# Shaping a nanobody around a demethylase tryptophan

A tryptophan on one of the target's helices sits at the center of this site, with nonpolar side chains and a run of aspartates nearby. The target is a demethylase from Bacteroidales, possibly a single domain of it, and the binder is a 120-residue nanobody. All structures and outcomes here are computed, so the verdicts reflect predicted interface quality and no measured affinity.

Target sequence: MAQIIENPAGFKVIEITKSELVGKLGHMGAVGICDYCSAAPTNGFYVAVLDQWYCPECYNRFIQENQPDPDDDWFENIRFAWFKKLFNL

Starting nanobody: QVQLQESGGGLVQAGGSLRLSCAASGSILIGAAVGWYRQAPGKQRELVAAILKGDYTDYANSVKGRFTISRDNAANTVYLQMNSLKPEDTAVYYCNVHEITGNFKPERYWGQGTQVTVSS

The two are predicted to dock like this:
Amino acid sequence: MAQIIENPAGFKVIEITKSELVGKLGHMGAVGICDYCSAAPTNGFYVAVLDQWYCPECYNRFIQENQPDPDDDWFENIRFAWFKKLFNL
Amino acid sequence: QVQLQESGGGLVQAGGSLRLSCAASGSILIGAAVGWYRQAPGKQRELVAAILKGDYTDYANSVKGRFTISRDNAANTVYLQMNSLKPEDTAVYYCNVHEITGNFKPERYWGQGTQVTVSS
């Protein structure tokens, strides 16, 4: 079940399973692979500031290596709002 | 790294119109998420309009109905049409390109800005 999750860096993130991602976005080409490393995890993480779905390993690395930047807030907020609506969050 | 150029600013009377352009070298604007920001002296920079992939648009409440963002992919240019200008719209206007490169970071590119001055 898709859910908004918190993280130490403060990025806007939705945990989404492969099945949920493909179920909602498969008609638009989503195939359920990590946008960075191409792994096919059962559970993944939509990182709104990247507009990408990551496997747990890439997600955790992103969170550890990056900090939010106010100059990205507009993009992150728009993408996050769109995905929340899509997954009824 | 300066790869964006804003143009179209200037002095205009209240109620007037201006059209700003954001042009890039290369094809960086095709399909990119582009935002127009403005910053008045002594104030925080604020987003006024955005255009995303698929030409989805969004606007700050203060400019809805007066400003229109659009994209011409053939010209590799994003426009901000500003109508019914008010003195409160006086600011330096910047375009910002938000691109995802797959390098574990959002990439951001800013122009140098174009001054818009609205006289009463």
């Amino acid at each position: 079940m898709a859910q908004i999750i918190e993280n130490p860096a403060g990025f806007k993130v939705i945990e989404i399973t492969k099945s949920e991602l493909v179920g909602k976005l498969g008609h638009m080409g989503a195939v359920g692979i990590c946008d960075y490393c191409s792994a096919a995890p059962t559970n993944g993480f939509y990182v709104a500031v990247l507009d990408q779905w990551y496997c747990p390993e890439c997600y955790n690395r992103f969170i550890q290596e990056n900090q939010p930047d106010p100059d990205d807030d507009w993009f992150e907020n728009i993408r996050f709002a769109w995905f929340k609506k899509l997954f009824n969050l | 790294q300066v790869q964006l150029q804003e143009s179209g600013g200037g002095l205009v009377q209240a109620g007037g119109s201006l059209r700003l352009s954001c042009a890039a070298s290369g094809s960086i604007l095709i399909g990119a998420a582009v935002g127009w920001y403005r910053q008045a002296p002594g104030k925080q920079r604020e987003l006024v309009a955005a255009i995303l992939k698929g030409d989805y648009t969004d606007y700050a409440n203060s400019v809805k109905g007066r400003f229109t963002i659009s994209r011409d992919n053939a010209a590799n240019t994003v426009y901000l049409q500003m109508n019914s200008l008010k003195p409160e719209d006086t600011a330096v206007y910047y375009c910002n390109v938000h691109e995802i490169t797959g390098n574990f970071k959002p990439e951001r590119y800013w122009g140098q800005g174009t001054q818009v001055t609205v006289s009463s």

Residues are numbered sequentially along each chain, without an antibody numbering scheme. The tryptophan is target W74, initially surrounded by binder A33, Y37, L47, A50, L52, N96 and H98. Farther along CDR3, binder F104 reaches a patch around target Y36, and binder R108 meets the aspartates.

Every substitution is in the nanobody. Each mutant is built on the best design so far and compared with it.

## 1. A50L

A50L comes out behind in the prediction. The original CDR2 alanine lies against target W74, and the leucine version yields no reliable model of the complex. The space beside the indole ring is probably too tight for a larger side chain.

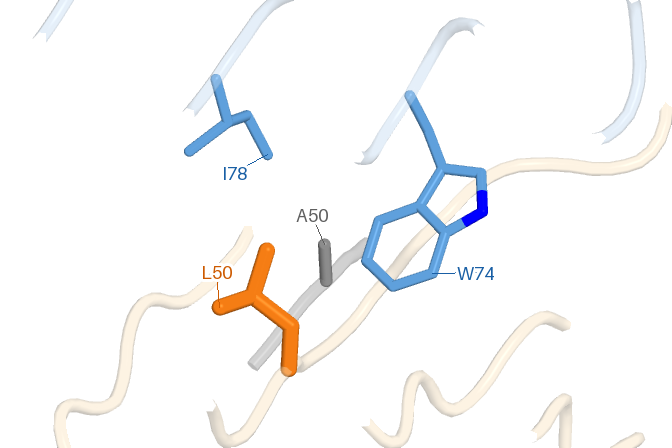
A50L is shown near target W74 and I78, with the old side chain in gray, the new one in orange and target residues in blue. The close-ups each come from a single predicted structure, whose polar contacts are dashed; the text counts only contacts that most of the models share.

## 2. G35P/R108Q

With G35P/R108Q, the design comes out behind, and its predicted placement is uncertain. Binder G35 in CDR1 grazes target W74, while R108 in CDR3 forms salt bridges with target D69 and D72. Proline could distort the backbone and glutamine gives up the charge, so either might be responsible.

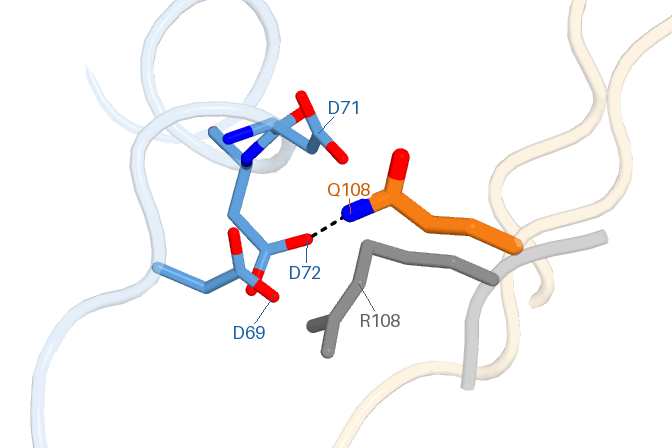
R108Q is shown with target D69, D71 and D72.

## 3. V34M/D58M/P106H

The prediction puts V34M/D58M/P106H behind, without a dependable bound structure. Binder V34 and D58 only brush the target, but P106 in CDR3 rests against target V49, L50 and D72. A larger, polar histidine may fit poorly there, though its effect cannot be separated from that of the methionines.

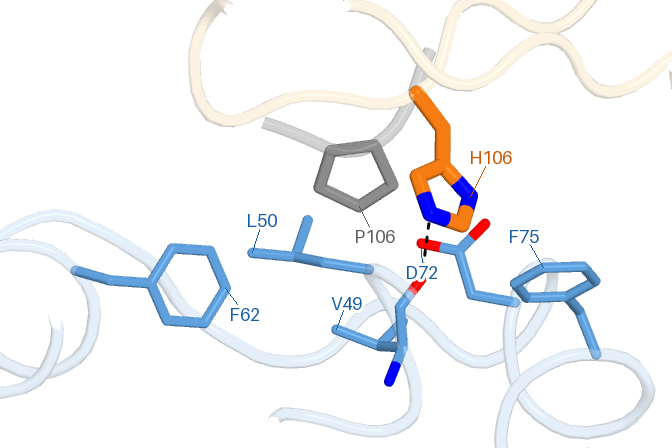
P106H appears beside target V49, L50, F62, D72 and F75.

## 4. G35L/A50V

G35L/A50V comes out behind in the prediction, which finds no convincing binding arrangement. Both substitutions enlarge small residues next to target W74. As with A50L, crowding is a plausible cause: extra nonpolar surface helps only where there is room for it.

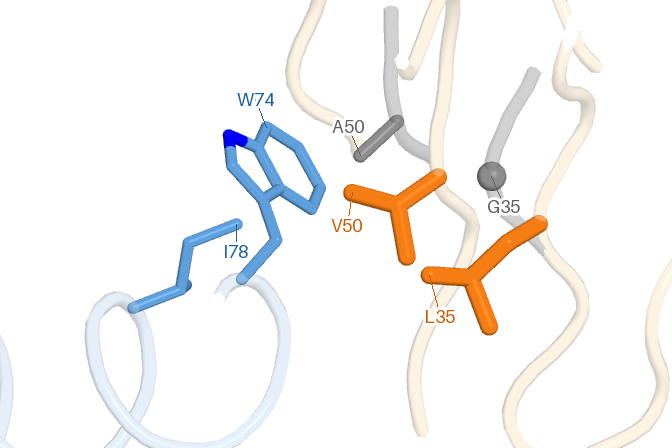
A50V and G35L are shown near target W74 and I78.

## 5. G31R

G31R comes out level in the prediction. Neither glycine nor arginine makes lasting target contact from this CDR1 position, although binder P106 loses its contact with target V49. The starting nanobody remains the best design so far.

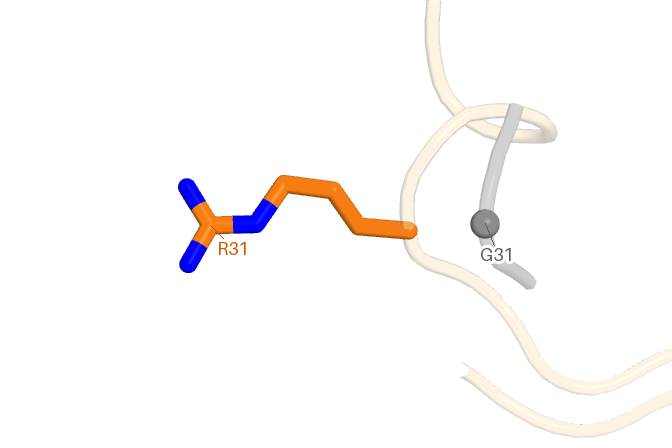
G31R is shown with no target residue close enough to draw.

## 6. A33G/R108H

A33G/R108H comes out ahead in the prediction and becomes the best design so far. In CDR1, glycine only skims target W74 and F75, where alanine pressed against them. Binder H108 trades arginine's salt bridges for hydrogen bonds to target D71 and D72.

Binder H98 also gains a hydrogen bond to the backbone of target V49, and binder P106 reaches target F62. The pair may let CDR3 settle more closely, but neither substitution can be credited alone.

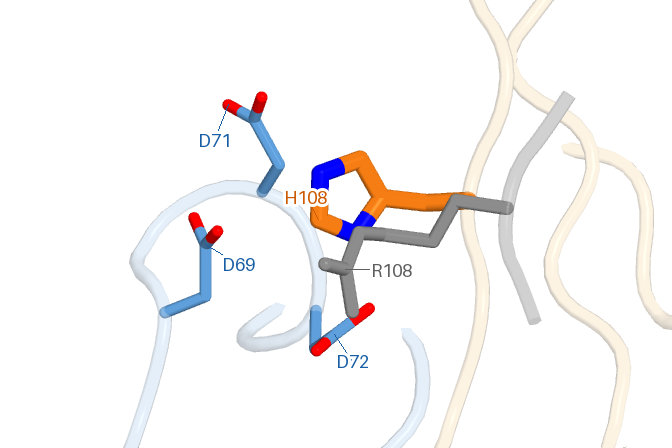
R108H is shown among target D69, D71 and D72.

## 7. G31R/Y56I/N96V

For G31R/Y56I/N96V, the predicted result is ahead, and all three are carried forward. Binder R31 still makes no lasting contact. In CDR2, I56 keeps tyrosine's contact with target W82 but releases target I78, which binder D58 now meets.

In CDR3, V96 gives up asparagine's hydrogen bond to target W74 while staying against the ring, a setting that plausibly suits a nonpolar side chain. Since G31R alone made no clear difference, the other two are likelier contributors.

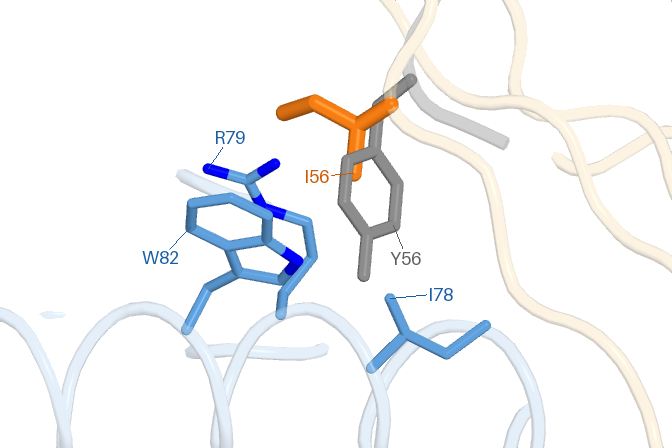
Y56I is shown with target I78, R79 and W82.

## 8. G33S/V34L/K105L

G33S/V34L/K105L comes out behind in the prediction. Binder S33 presses more fully on target W74 and F75, L34 stays marginal, and L105 meets target N66. Meanwhile, binder F104 loses target Y54, C58 and R61. New contacts at the substituted positions can thus come with losses elsewhere in the interface.

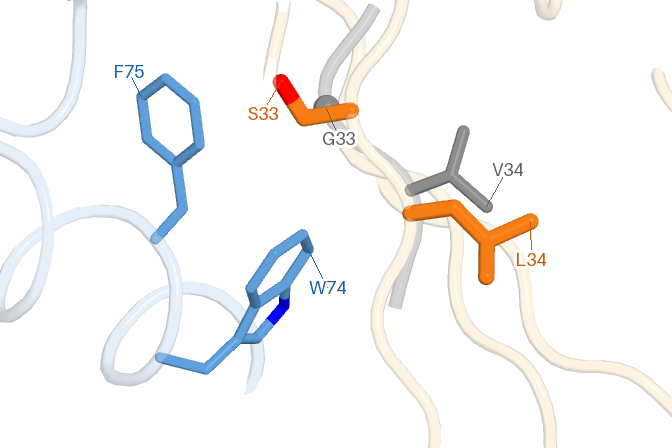
G33S and V34L appear next to target W74 and F75.

## 9. K53R/F104G

The prediction places K53R/F104G ahead, making it the best design so far. Binder R53 in CDR2 forms a salt bridge with target D51, where lysine had no steady partner. Binder G104 gives up phenylalanine's packing against target Y36, Y54, C58 and R61, along with a backbone hydrogen bond to target N66.

Binder H98 regains side-chain contact with target V49, and P106 with target F62. The salt bridge, a more flexible CDR3 or both may outweigh the lost aromatic ring.

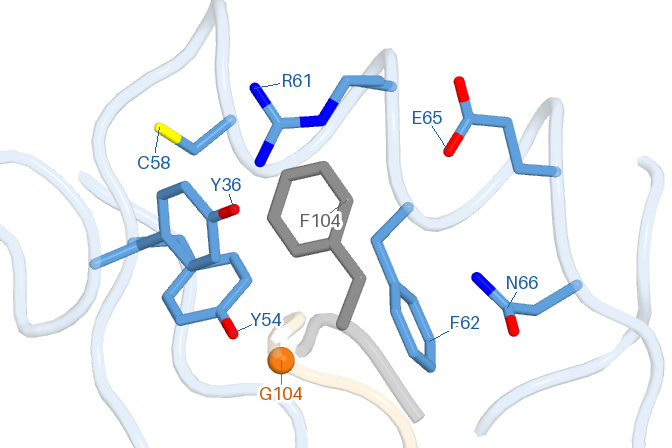
F104G is shown against target Y36, Y54, C58, R61, F62, E65 and N66.

## 10. L52E/N103S/G104N

L52E/N103S/G104N comes out far behind in the prediction. Binder E52 gains a salt bridge with target R79, but places its charge beside nonpolar F75 and I78, where leucine sat. Binder S103 makes only glancing contact, and N104 restores the backbone hydrogen bond to target N66.

Elsewhere, binder V96 loses target W74, and binder H98 loses its bond to the target V49 backbone. Disruption of these central contacts may outweigh the new polar ones.

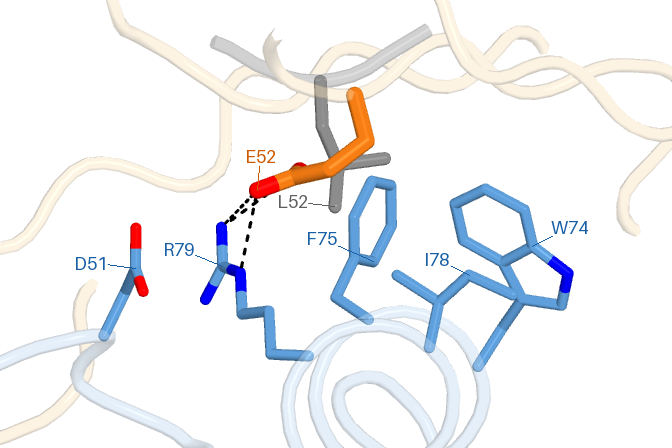
L52E is shown with target D51, W74, F75, I78 and R79.

## 11. L52R

On its own, L52R comes out far behind, with no trustworthy predicted complex. The CDR2 leucine nestles against target F75, I78 and R79. Arginine could be repelled by R79, but the glutamate mutant also fared badly, suggesting that this largely nonpolar spot dislikes charge of either sign.

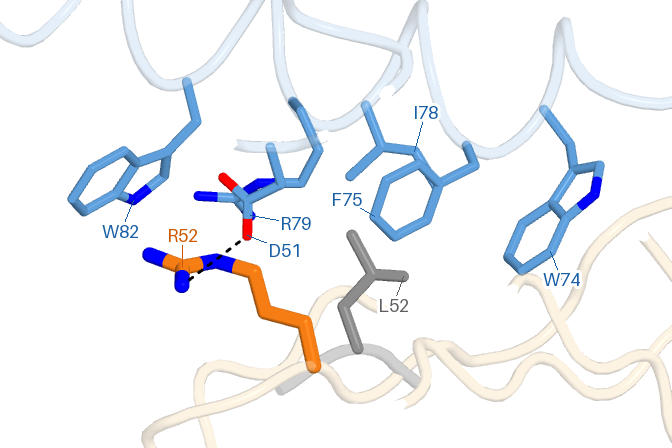
L52R is shown among target D51, W74, F75, I78, R79 and W82.

## 12. G33F/I100L/G104L

G33F/I100L/G104L comes out far behind in the prediction and cannot be placed on the target with confidence. It enlarges two glycines and reshapes the CDR3 residue touching target L50 and Q52. Phenylalanine at binder position 33 could crowd target W74 and F75, though no mutant tests this alone.

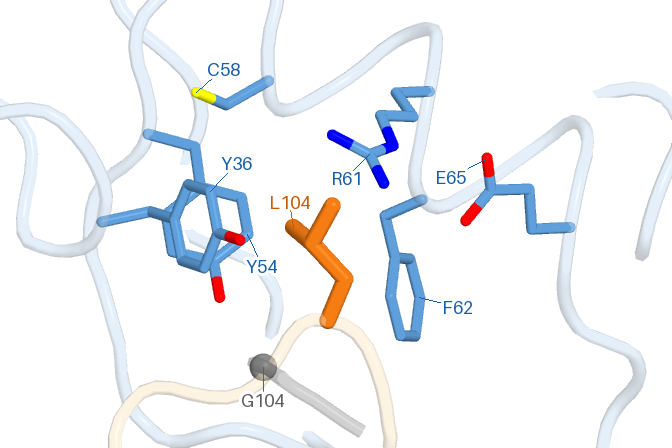
G104L appears with target Y36, Y54, C58, R61, F62 and E65.

## 13. G33E/R53P/P106I

With G33E/R53P/P106I, the design comes out far behind in the prediction. Binder E33 puts a charge against target F75, P53 forfeits the salt bridge to target D51, and I106 touches target D72 in place of F62. Binder V96 also loses target W74, and H98 loses target V49. Any of the three substitutions could contribute.

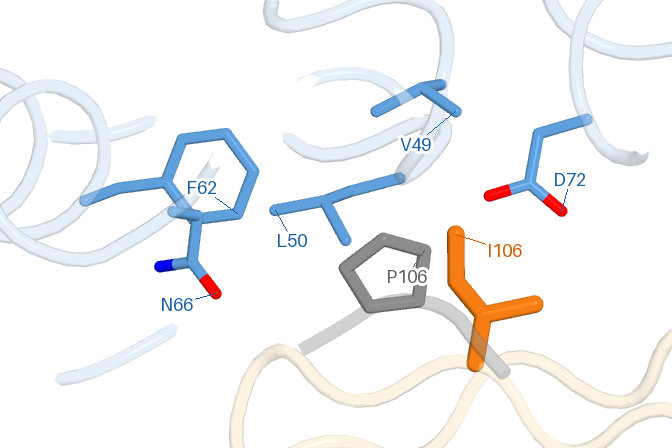
P106I is shown with target V49, L50, F62, N66 and D72.

## 14. I100T/P106G

The prediction leaves I100T/P106G behind. Binder T100 keeps isoleucine's contacts and adds a hydrogen bond to the backbone of target L50. Binder G106, however, loses proline's packing against target V49, L50 and F62. That loss, perhaps with a looser CDR3, may cost more than the new bond returns.

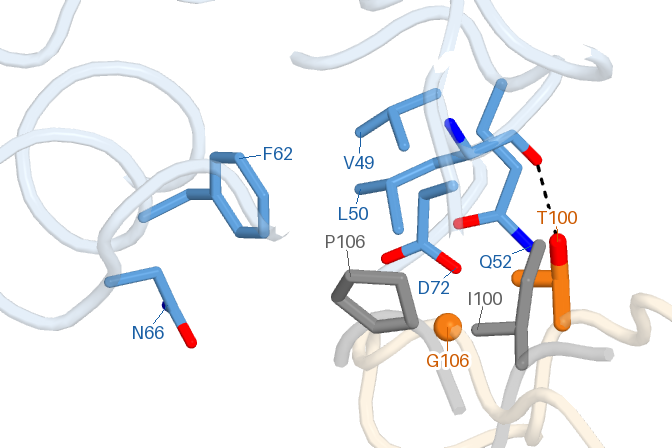
I100T and P106G are shown near target V49, L50, Q52, F62, N66 and D72.

## 15. G54W/I100V

G54W/I100V comes out ahead in the prediction, and both substitutions are kept. Where glycine made no lasting contact, binder W54 extends from CDR2 to target L25, M28 and W82. Binder R53 gains a backbone hydrogen bond to target R79.

Binder V100 retains target L50 but loses Q52, and binder H98 loses its hydrogen bond to target D72. Covering a new nonpolar patch is the likeliest benefit, although the two substitutions are only tested together.

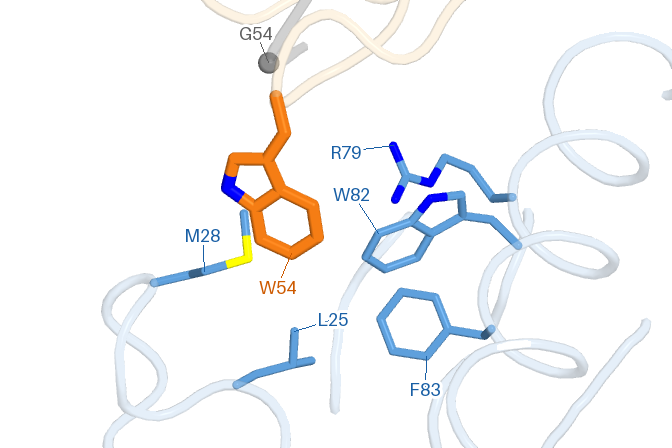
G54W is shown with target L25, M28, R79, W82 and F83.

## 16. G35V/W54F

G35V/W54F comes out far behind in the prediction. Binder V35 pushes against target W74 and F75, while the smaller ring of F54 keeps target L25 and M28 but loses W82. Binder L52 and R53 both lose contact with target R79. Crowding at the center, reduced coverage at the edge or both could explain the drop.

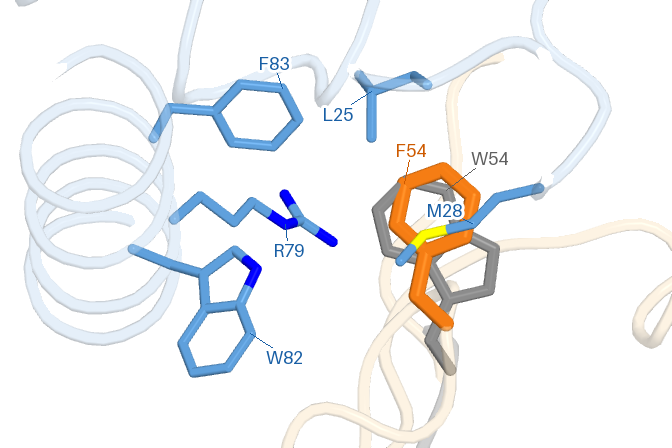
W54F appears beside target L25, M28, R79, W82 and F83.

## 17. L52V

By itself, L52V comes out ahead in the prediction and is kept. Valine touches the same target residues as leucine, F75, I78 and R79, so the contacts do not explain the gain. A shorter nonpolar side chain may simply fit with less strain.

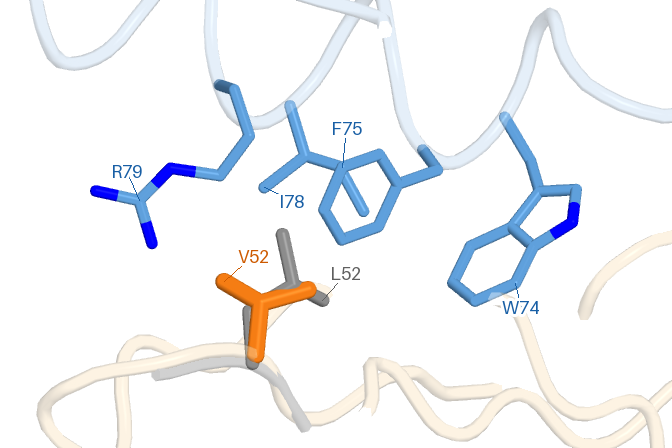
L52V is shown with target W74, F75, I78 and R79.

## The final design

The L52V mutant is the best design overall, far ahead of the starting nanobody in the prediction and with a confidently modelled interface. It carries G31R, A33G, L52V, K53R, G54W, Y56I, N96V, I100V, F104G and R108H.

Final nanobody: QVQLQESGGGLVQAGGSLRLSCAASGSILIRAGVGWYRQAPGKQRELVAAIVRWDITDYANSVKGRFTISRDNAANTVYLQMNSLKPEDTAVYYCVVHEVTGNGKPEHYWGQGTQVTVSS

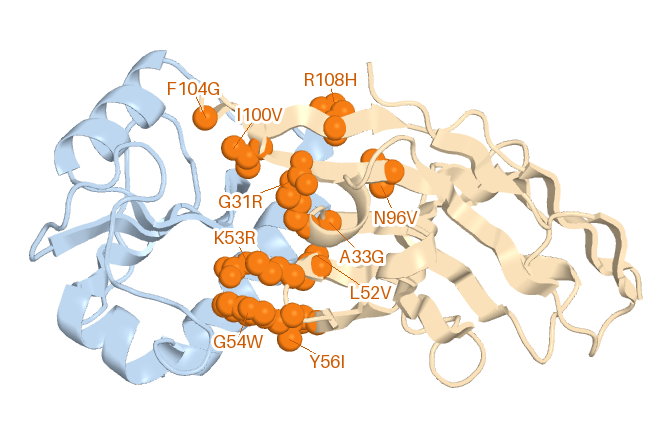
The final complex shows the target in pale blue, the binder in pale orange and side chains that differ from the start as orange spheres.

## What this target wants from a binder

The predictions favor a close, mostly nonpolar enclosure for target W74, made by binder Y37, L47, A50, V96 and H98, with glycines at 33 and 35 leaving room. In CDR2, they favor a compact nonpolar residue at 52 against target F75 and I78, and a large aromatic at 54 over target L25, M28, W82 and F83. Binder I56 also covers W82.

In CDR3, the favored design keeps V100 against target L50 and P106 against target V49, L50 and F62, and needs no large side chain at 104. Its polar contacts link binder R53 to target D51, H98 to the target V49 backbone, and H108 to target D72.

The predictions argue against added bulk at binder positions 33, 35 and 50, charge at 52, and replacing P106. Only the preferences at 50 and 52 are backed by single substitutions, so the rest are more tentative.